The binder covers a face of cofilin built around a long helix, where exposed hydrophobic side chains lie among lysines and arginines, and it extends onto the polar strand and loops alongside. Cofilin is an actin-binding protein, and the design is a 69-residue minibinder that meets it with two helices.

Target sequence: MEYVLLSRSGVAVADASLGAFNDLKLGKKYKFIIFKLNDSKTEIVVEETSTEQDYDAFLEKLPENDCKYAIYDFEYEIGNGEGKRSKIVFFTWSPDTAPIRAKMVYASSKDALRKALNGISTDIQGTDFSEVAYESVLETVSRGAGSH

Starting binder: QEPILFTDEEFQRMLRIFQKREREFRRFLEKIPGMSEEEVEEAASRIFGSFAEFLLKLYEENERRRARQ

A model of the two together, with the target as the first chain:
Amino acid sequence: MEYVLLSRSGVAVADASLGAFNDLKLGKKYKFIIFKLNDSKTEIVVEETSTEQDYDAFLEKLPENDCKYAIYDFEYEIGNGEGKRSKIVFFTWSPDTAPIRAKMVYASSKDALRKALNGISTDIQGTDFSEVAYESVLETVSRGAGSH
Amino acid sequence: QEPILFTDEEFQRMLRIFQKREREFRRFLEKIPGMSEEEVEEAASRIFGSFAEFLLKLYEENERRRARQ
């Protein structure tokens, strides 16, 4: 197997990142996971996992001046169908005030992480907090491809 | 010595355009009947991931030039 398939930018996905995702997806162990690139920008690692249910606790993990990836187990009400559904939401956080190199490395490395994580139903690109606000995400997950 | 290709301000402006176009393209794909969420992500990720990699290489070349000034 050729190594070119691991990442276009040469970034690898850490085993702990895959493990944390599977704990969230299959084990329901976490509500959200924050990922980052390590200092050398060679590997996507877990920065934080959390069981905190308050969506604002998640938003507080998104810095105004740096990039992150995140996974959130997003719970919402089904229209007319009464009851709750959850979708696994992937975030690329890339605010305008983040360093230029960080924005590009995170944009080019996203594919490697997304290919490693199965079962994500919705992708959100956030460049400011209005794009990742609870109501904005709710609208997107309620309306996603094949929804309605 | 080769001169720098662009300033950080010029490159930042291009990044804002890139990010806006990616969102617009993704929204366009989401409206196509019969296209699954996986298909939308695969198409968007391939196109904009490849372009982001090109932009990163271009930025890194500019940084190599700046370091030689």
């Amino acid at each position: 197997m050729e190594y070119v398939l691991l990442s276009r930018s040469g970034v690898a996905v850490a085993d702990a990142s895959l493990g944390a995702f599977n704990d969230l997806k299959l084990g329901k162990k976490y509500k959200f996971i924050i990922f980052k690139l390590n200092d050398s920008k060679t590997e996507i690692v877990v920065e934080e996992t959390s069981t905190e249910q308050d969506y604002d606790a998640f938003l507080e993990k998104l810095p105004e001046n740096d990039c992150k990836y995140a996974i959130y187990d997003f719970e919402y009400e089904i229209g007319n169908g009464e009851g709750k559904r959850s979708k696994i939401v992937f975030f690329t956080w890339s605010p305008d005030t983040a360093p230029i190199r960080a924005k590009m490395v995170y944009a080019s490395s996203k594919d490697a992480l997304r290919k490693a994580l199965n079962g994500i139903s919705t992708d959100i690109q956030g460049t400011d907090f209005s794009e990742v606000a609870y109501e904005s995400v709710l609208e997107t997950v309620s309306r996603g491809a094949g929804s309605h | 010595q080769e001169p720098i290709l662009f300033t950080d301000e010029e490159f930042q402006r291009m990044l804002r355009i890139f990010q806006k176009r990616e969102r617009e393209f993704r929204r366009f794909l989401e409206k196509i009947p019969g296209m699954s969420e996986e298909e939308v992500e695969e198409a968007a990720s391939r196109i904009f991931g490849s372009f982001a990699e090109f932009l990163l290489k271009l930025y890194e070349e500019n940084e190599r030039r700046r370091a030689r000034q």

All structures here are computed, and each mutation's effect on binding is judged from a modelled interface, with nothing measured. Mutations are always in the binder, and each mutant is built on and compared with the running best, initially the starting design.

## Asp8→Tyr

Asp8, in the binder's first helix, rests against the target's Ile100. With tyrosine there, the prediction is essentially unchanged, and the mutation is not kept. The ring touches the same isoleucine and finds no new partner, so the extra bulk seems to add little.

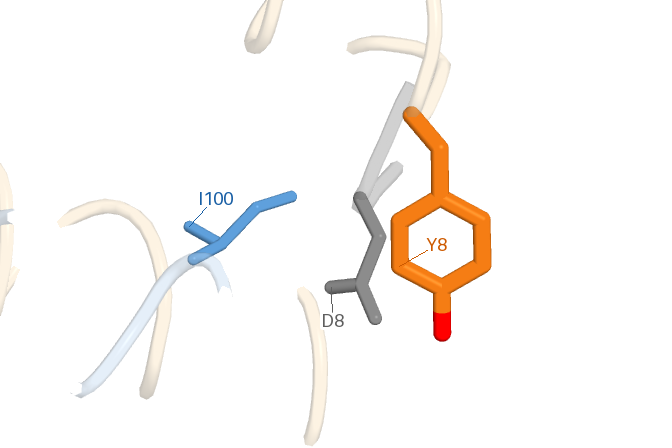
Asp8→Tyr beside the target's Ile100, with the old side chain in gray, the new one in orange and target residues in blue, as in the other close-ups. Each close-up shows one of several predicted models, with close polar atoms joined by dashes; the description keeps to bonds found in a majority of the models.

## Glu60→Pro

Glu60, in the second helix, forms a salt bridge with the target's Arg101. The proline mutant is expected to be a much weaker binder, and the model cannot place it on cofilin with confidence. Proline removes the charge and lacks the backbone NH that a helix needs, and either could explain the result.

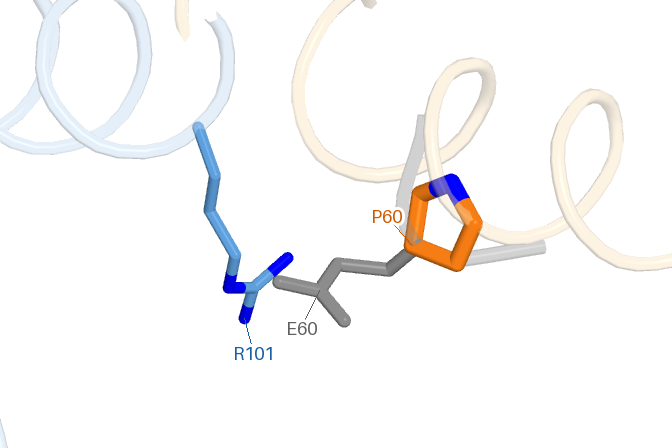
Glu60→Pro with the target's Arg101.

## Glu60→Asp

Here the acid paired with the target's Arg101 is shortened by one carbon. The mutant comes out ahead in the prediction and becomes the running best. Asp60 keeps the salt bridge, and the binder's Leu56 now lies against Arg101 too. The shorter acid may hold the arginine where the leucine can reach it.

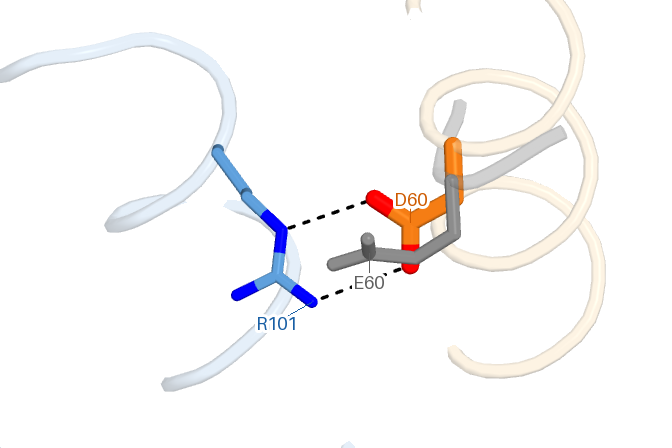
Glu60→Asp with the target's Arg101.

## Phe51→Met

Phe51, in the second helix, has no consistent contact with cofilin. Methionine here is expected to make a stronger binder, and it is carried forward with Asp60. It has no steady target partner either, so the contacts do not explain the gain. A flexible side chain might let the binder's helices settle together differently.

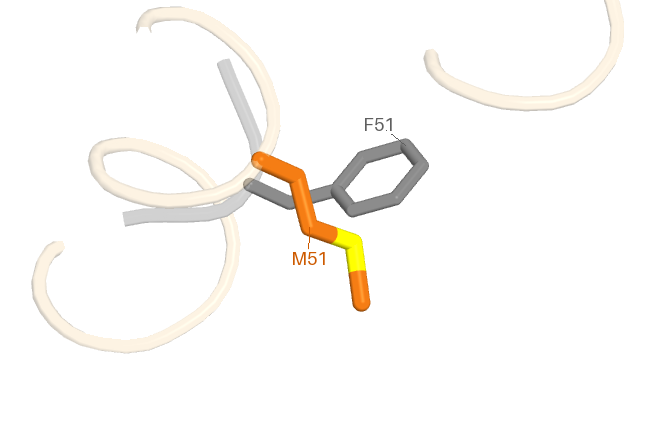
Phe51→Met, with no target residue close enough to be drawn.

## Leu15→Phe/Glu41→Lys/Ser50→Gly

Leu15 sits against the target's Ile100, Lys103 and Met104. Glu41 pairs with the target's Arg114, close to the like charge of its Asp123, and Ser50 grazes the target's Arg8. Together the mutations come out behind in the prediction and are dropped.

Phe15 extends its reach to cofilin's Ala107, and Gly50 only brushes cofilin's Ser7. Lys41 hydrogen-bonds to the backbone of the target's Ile120 but gives up the salt bridge. Putting a positive charge beside Arg114, or a glycine in a helix, could be costly, though the effects cannot be separated.

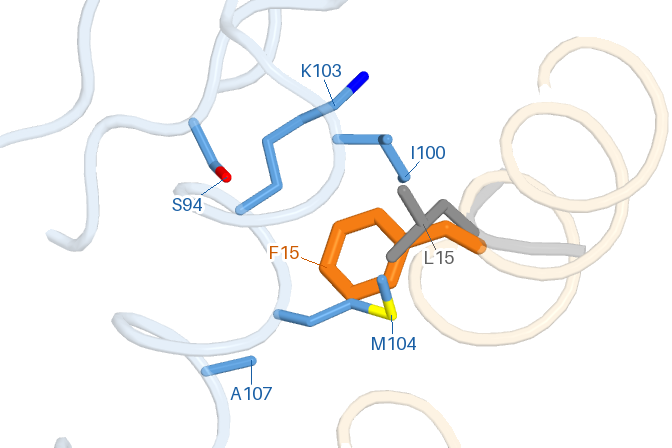
Leu15→Phe with the target's Ser94, Ile100, Lys103, Met104 and Ala107.

## Phe48→Leu

Phe48, in the second helix, makes no lasting contact with the target. The prediction puts the leucine mutant far behind. Leu48 has no steady contact either, but the binder's Phe18 loses the target's Ala107, and its Arg23 loses the target's Gln125. This suggests that the large ring supports the first helix in its binding position.

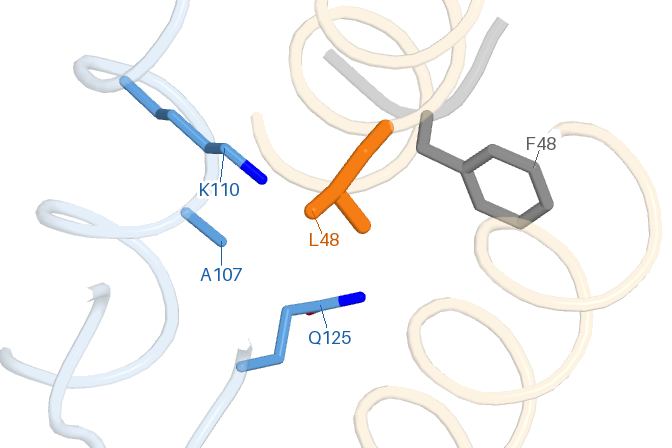
Phe48→Leu near the target's Ala107, Lys110 and Gln125.

## Phe18→Leu/Glu41→Tyr/Leu56→Ala

Phe18 covers the target's Ala107, Glu41 pairs with its Arg114, and Leu56 lies across its Arg101, Met104 and Val105. This combination is expected to be a much weaker binder. Leu18 falls short of the target, Ala56 hardly reaches Met104, and Tyr41 leans on Arg114 and Asp123 without a salt bridge. Lost hydrophobic cover and the lost charge pair are both plausible causes.

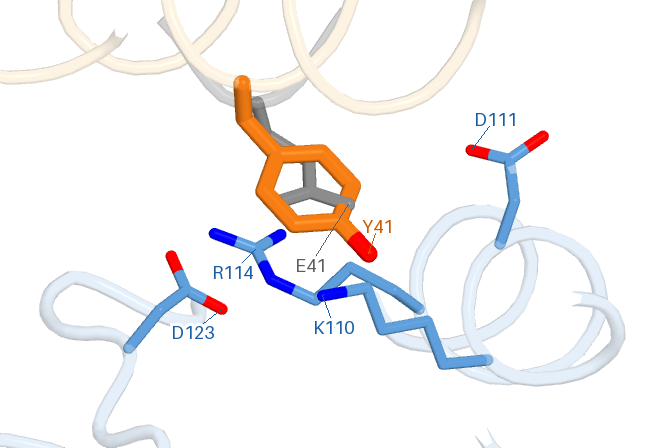
Glu41→Tyr with the target's Lys110, Asp111, Arg114 and Asp123.

## Phe11→Leu/Glu41→Ala/Glu42→Asp

Phe11 touches the target's Ile100 and Met104. Glu41 holds the salt bridge to its Arg114, and Glu42 just brushes its Lys115. In the prediction, this mutant falls behind the running best. Leu11 keeps Met104 but loses Ile100, Ala41 scarcely touches Arg114, and Asp42 has only glancing contacts. A smaller hydrophobic footprint and the missing salt bridge may both contribute.

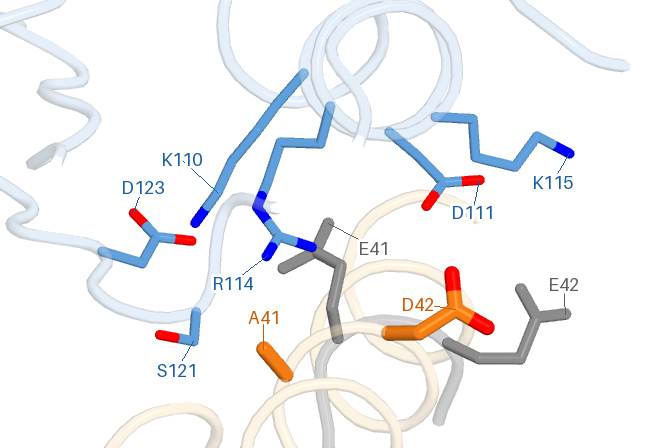
Glu41→Ala/Glu42→Asp with the target's Lys110, Asp111, Arg114, Lys115, Ser121 and Asp123.

## Gln12→Glu

Gln12 lies against the target's Ile100 and hydrogen-bonds to its Lys103 and the backbone of its Asp96. Glutamate is expected to give a weaker binder. It makes a salt bridge with Lys103, but the backbone bond disappears, and the binder's Leu15 and Phe18 slip off cofilin's Met104 and Ala107, respectively. An amide can both donate and accept hydrogen bonds, which probably suits this spot better than a carboxylate that only accepts.

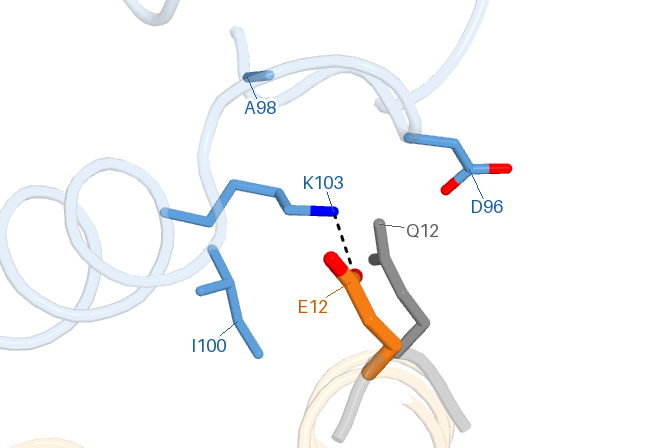
Gln12→Glu with the target's Asp96, Ala98, Ile100 and Lys103.

## Glu42→Asp

Glu42, with its faint contact to the target's Lys115, is now mutated alone. The result is about level in the prediction and is not kept. Asp42 has no steady partner, so that contact seems dispensable. The earlier setback that included Asp42 therefore more likely came from Leu11, Ala41 or both.

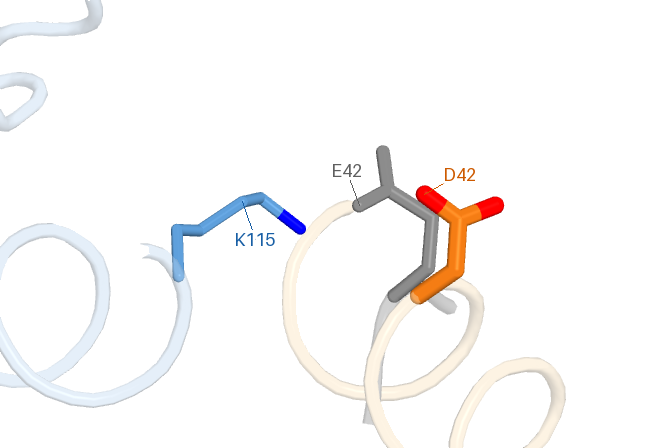
Glu42→Asp near the target's Lys115.

## Glu9→Ala/Arg23→Glu/Leu56→Val

The binder's Glu9 has no regular target partner. Arg23 hydrogen-bonds to the target's Gln125 and pairs with its Glu131, while Leu56 covers its Arg101, Met104 and Val105. This mutant comes out far behind in the prediction, with no reliable placement from which to read new contacts. Glu23 would presumably repel Glu131, and valine is shorter than leucine and less suited to a helix, but no single cause is established.

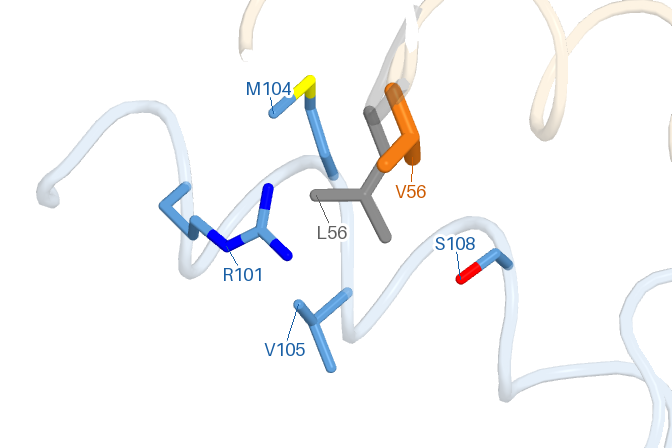
Leu56→Val with the target's Arg101, Met104, Val105 and Ser108.

## Glu30→Phe

Glu30, in the first helix, makes only slight contact with the target's Arg143. With phenylalanine, the design is expected to be a weaker binder. The ring finds His148 at cofilin's C-terminus, while the binder's Phe18 loses the target's Ala107. A contact with a probably mobile chain end may be poor compensation for one on the central helix.

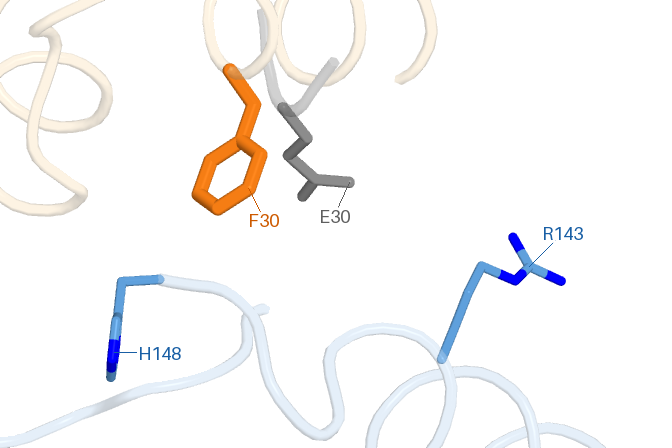
Glu30→Phe with the target's Arg143 and His148.

## Gln19→Asn

Gln19 hydrogen-bonds to the target's Ser94 and rests against its Gln125. Shortening it leaves the mutant behind in the prediction. Asn19 bonds to Gln125 instead of Ser94, and the binder's Arg23 no longer lies closely against Gln125. The shorter amide may disturb the polar network around that glutamine.

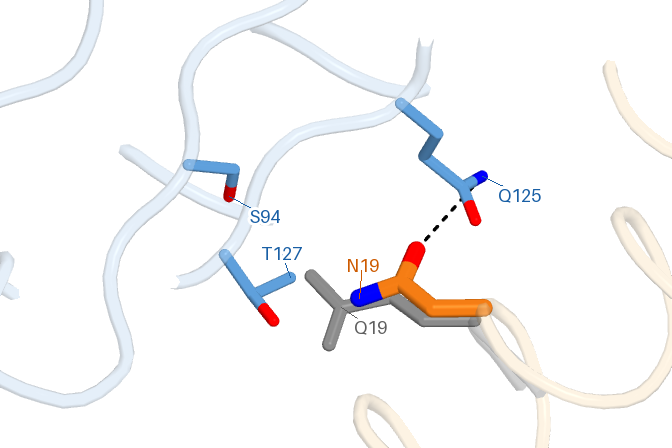
Gln19→Asn with the target's Ser94, Gln125 and Thr127.

## Ala52→Lys/Glu53→Thr/Tyr59→Phe

Ala52 fits against the target's Ala107 and Ser108, Glu53 pairs with its Arg8, and Tyr59 lies over its Ile100, Arg101 and Met104. A weaker binder is expected from this set. Lys52 adds a hydrogen bond to the Ala107 backbone, Thr53 trades the salt bridge for a contact with cofilin's Ser7, and Phe59 keeps the tyrosine's partners. Along the first helix, the binder's Gln12, Phe18 and Gln19 lose contacts. Crowding by the lysine or loss of the charge pair could be responsible.

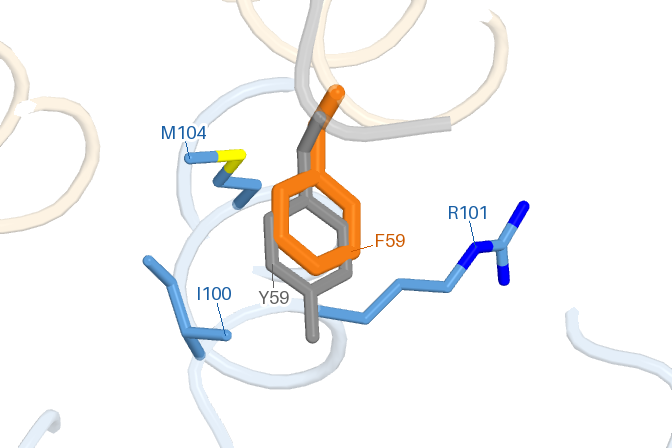
Tyr59→Phe with the target's Ile100, Arg101 and Met104.

## Leu15→Phe/Ile47→Leu/Gly49→Ser

Leu15 touches the target's Ile100, Lys103 and Met104. Ile47 has no steady target contact, and Gly49 only skims cofilin's Arg8 and Ser108. This mutant comes out ahead in the prediction, and all three mutations join Met51 and Asp60 in the running best.

Phe15 again reaches the target's Ala107, and Leu47 stays out of the interface. Ser49 rests against Ser108 and hydrogen-bonds to cofilin at the Ala107 backbone and at Asp111. These additions seem to outweigh lost contacts, including the bonds from the binder's Gln12 to the target's Asp96 and from its Gln19 to the target's Ser94. Phe15 made the same contacts in a mutant that fell behind, so its companions evidently matter, but no mutation is tested alone.

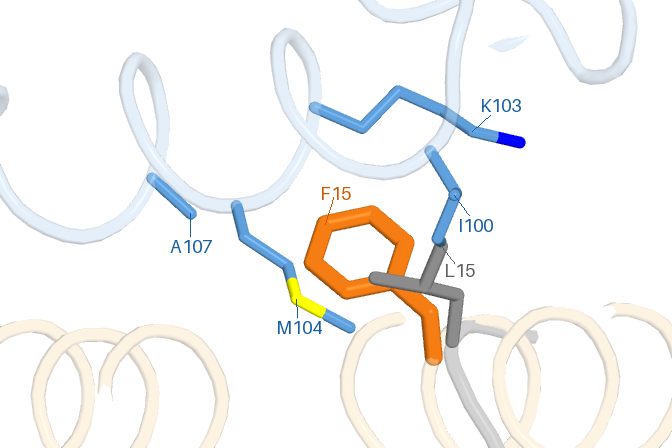
Leu15→Phe with the target's Ile100, Lys103, Met104 and Ala107.

## Arg23→Tyr

Arg23 lies along the target's Gln125, hydrogen-bonds to it and pairs with its Glu131. The tyrosine mutant is expected to be a far weaker binder. Tyr23 holds none of these partners, and the binder's Phe11, Phe18 and Glu22 also lose contacts. Arginine's reach and positive charge probably anchor the first helix, which fits the earlier mutant carrying Glu23 as well.

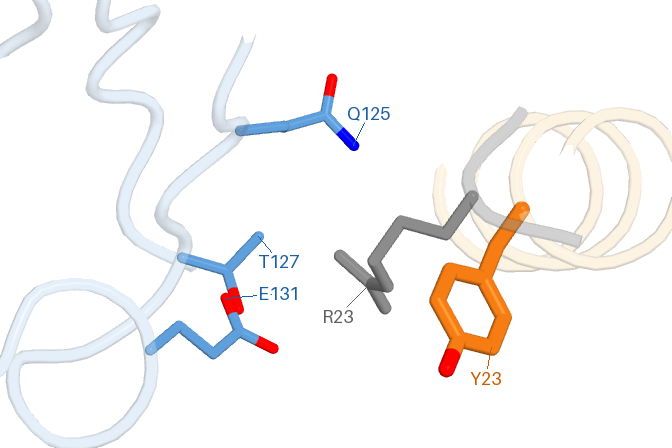
Arg23→Tyr with the target's Gln125, Thr127 and Glu131.

## Ser50→Phe

In the running best, Ser50 has no steady contact with cofilin. Phenylalanine comes out behind in the prediction and is not kept. The ring merely grazes the target's Arg8, while the binder's Phe11, Phe18 and Arg23 lose interactions. Its bulk may shift the binder without gaining any useful surface.

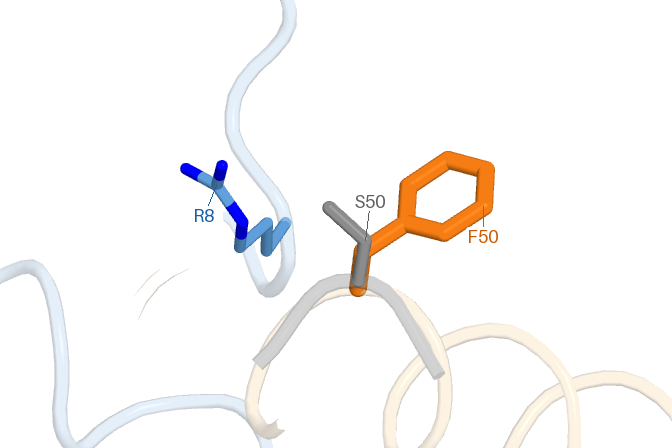
Ser50→Phe near the target's Arg8.

## What cofilin wants from a binder

The best design carries Leu15→Phe/Ile47→Leu/Gly49→Ser/Phe51→Met/Glu60→Asp. It has a confidently modelled interface and is expected to be a much stronger binder than the starting design.

Final binder: QEPILFTDEEFQRMFRIFQKREREFRRFLEKIPGMSEEEVEEAASRLFSSMAEFLLKLYDENERRRARQ

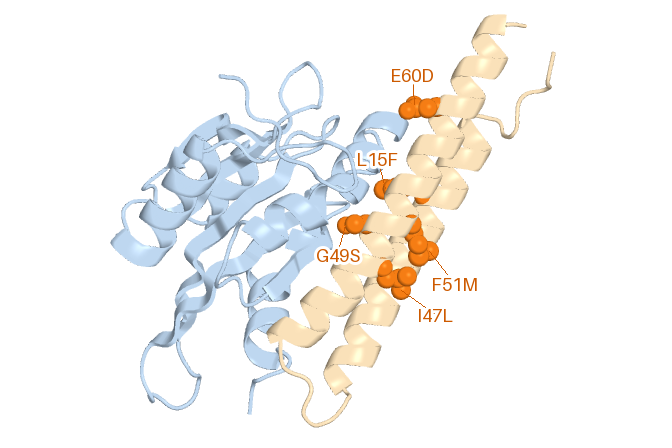
The final complex, with cofilin in pale blue, the binder in pale orange and the side chains that differ from the start as orange spheres.

The predictions favor broad hydrophobic cover over the target's Ile100, Met104, Val105 and Ala107, supplied by the binder's Phe11, Phe15, Phe18, Leu55, Leu56 and Tyr59. Small residues, Ser49 and Ala52, fit where the second helix passes the target's Ala107 and Ser108. Much of this rests on contacts and combined mutations, so individual contributions remain uncertain.

Around that core, the predictions favor matched polar partners. The clearest are the binder's Arg23 for the target's Gln125 and Glu131, its Asp60 for the target's Arg101, and glutamine at binder positions 12 and 19. Glu41 opposite the target's Arg114 also looks worth keeping, although it was only replaced in combinations. Residues without steady target contacts matter too, with phenylalanine preferred at binder position 48 and methionine at 51.

The predictions argue against shrinking the hydrophobic contacts, removing Arg23, putting proline at 60, and adding aromatic rings at the peripheral positions 30 and 50. A new salt bridge or contact is no guarantee of a gain when it comes at the expense of those already holding the binder in place.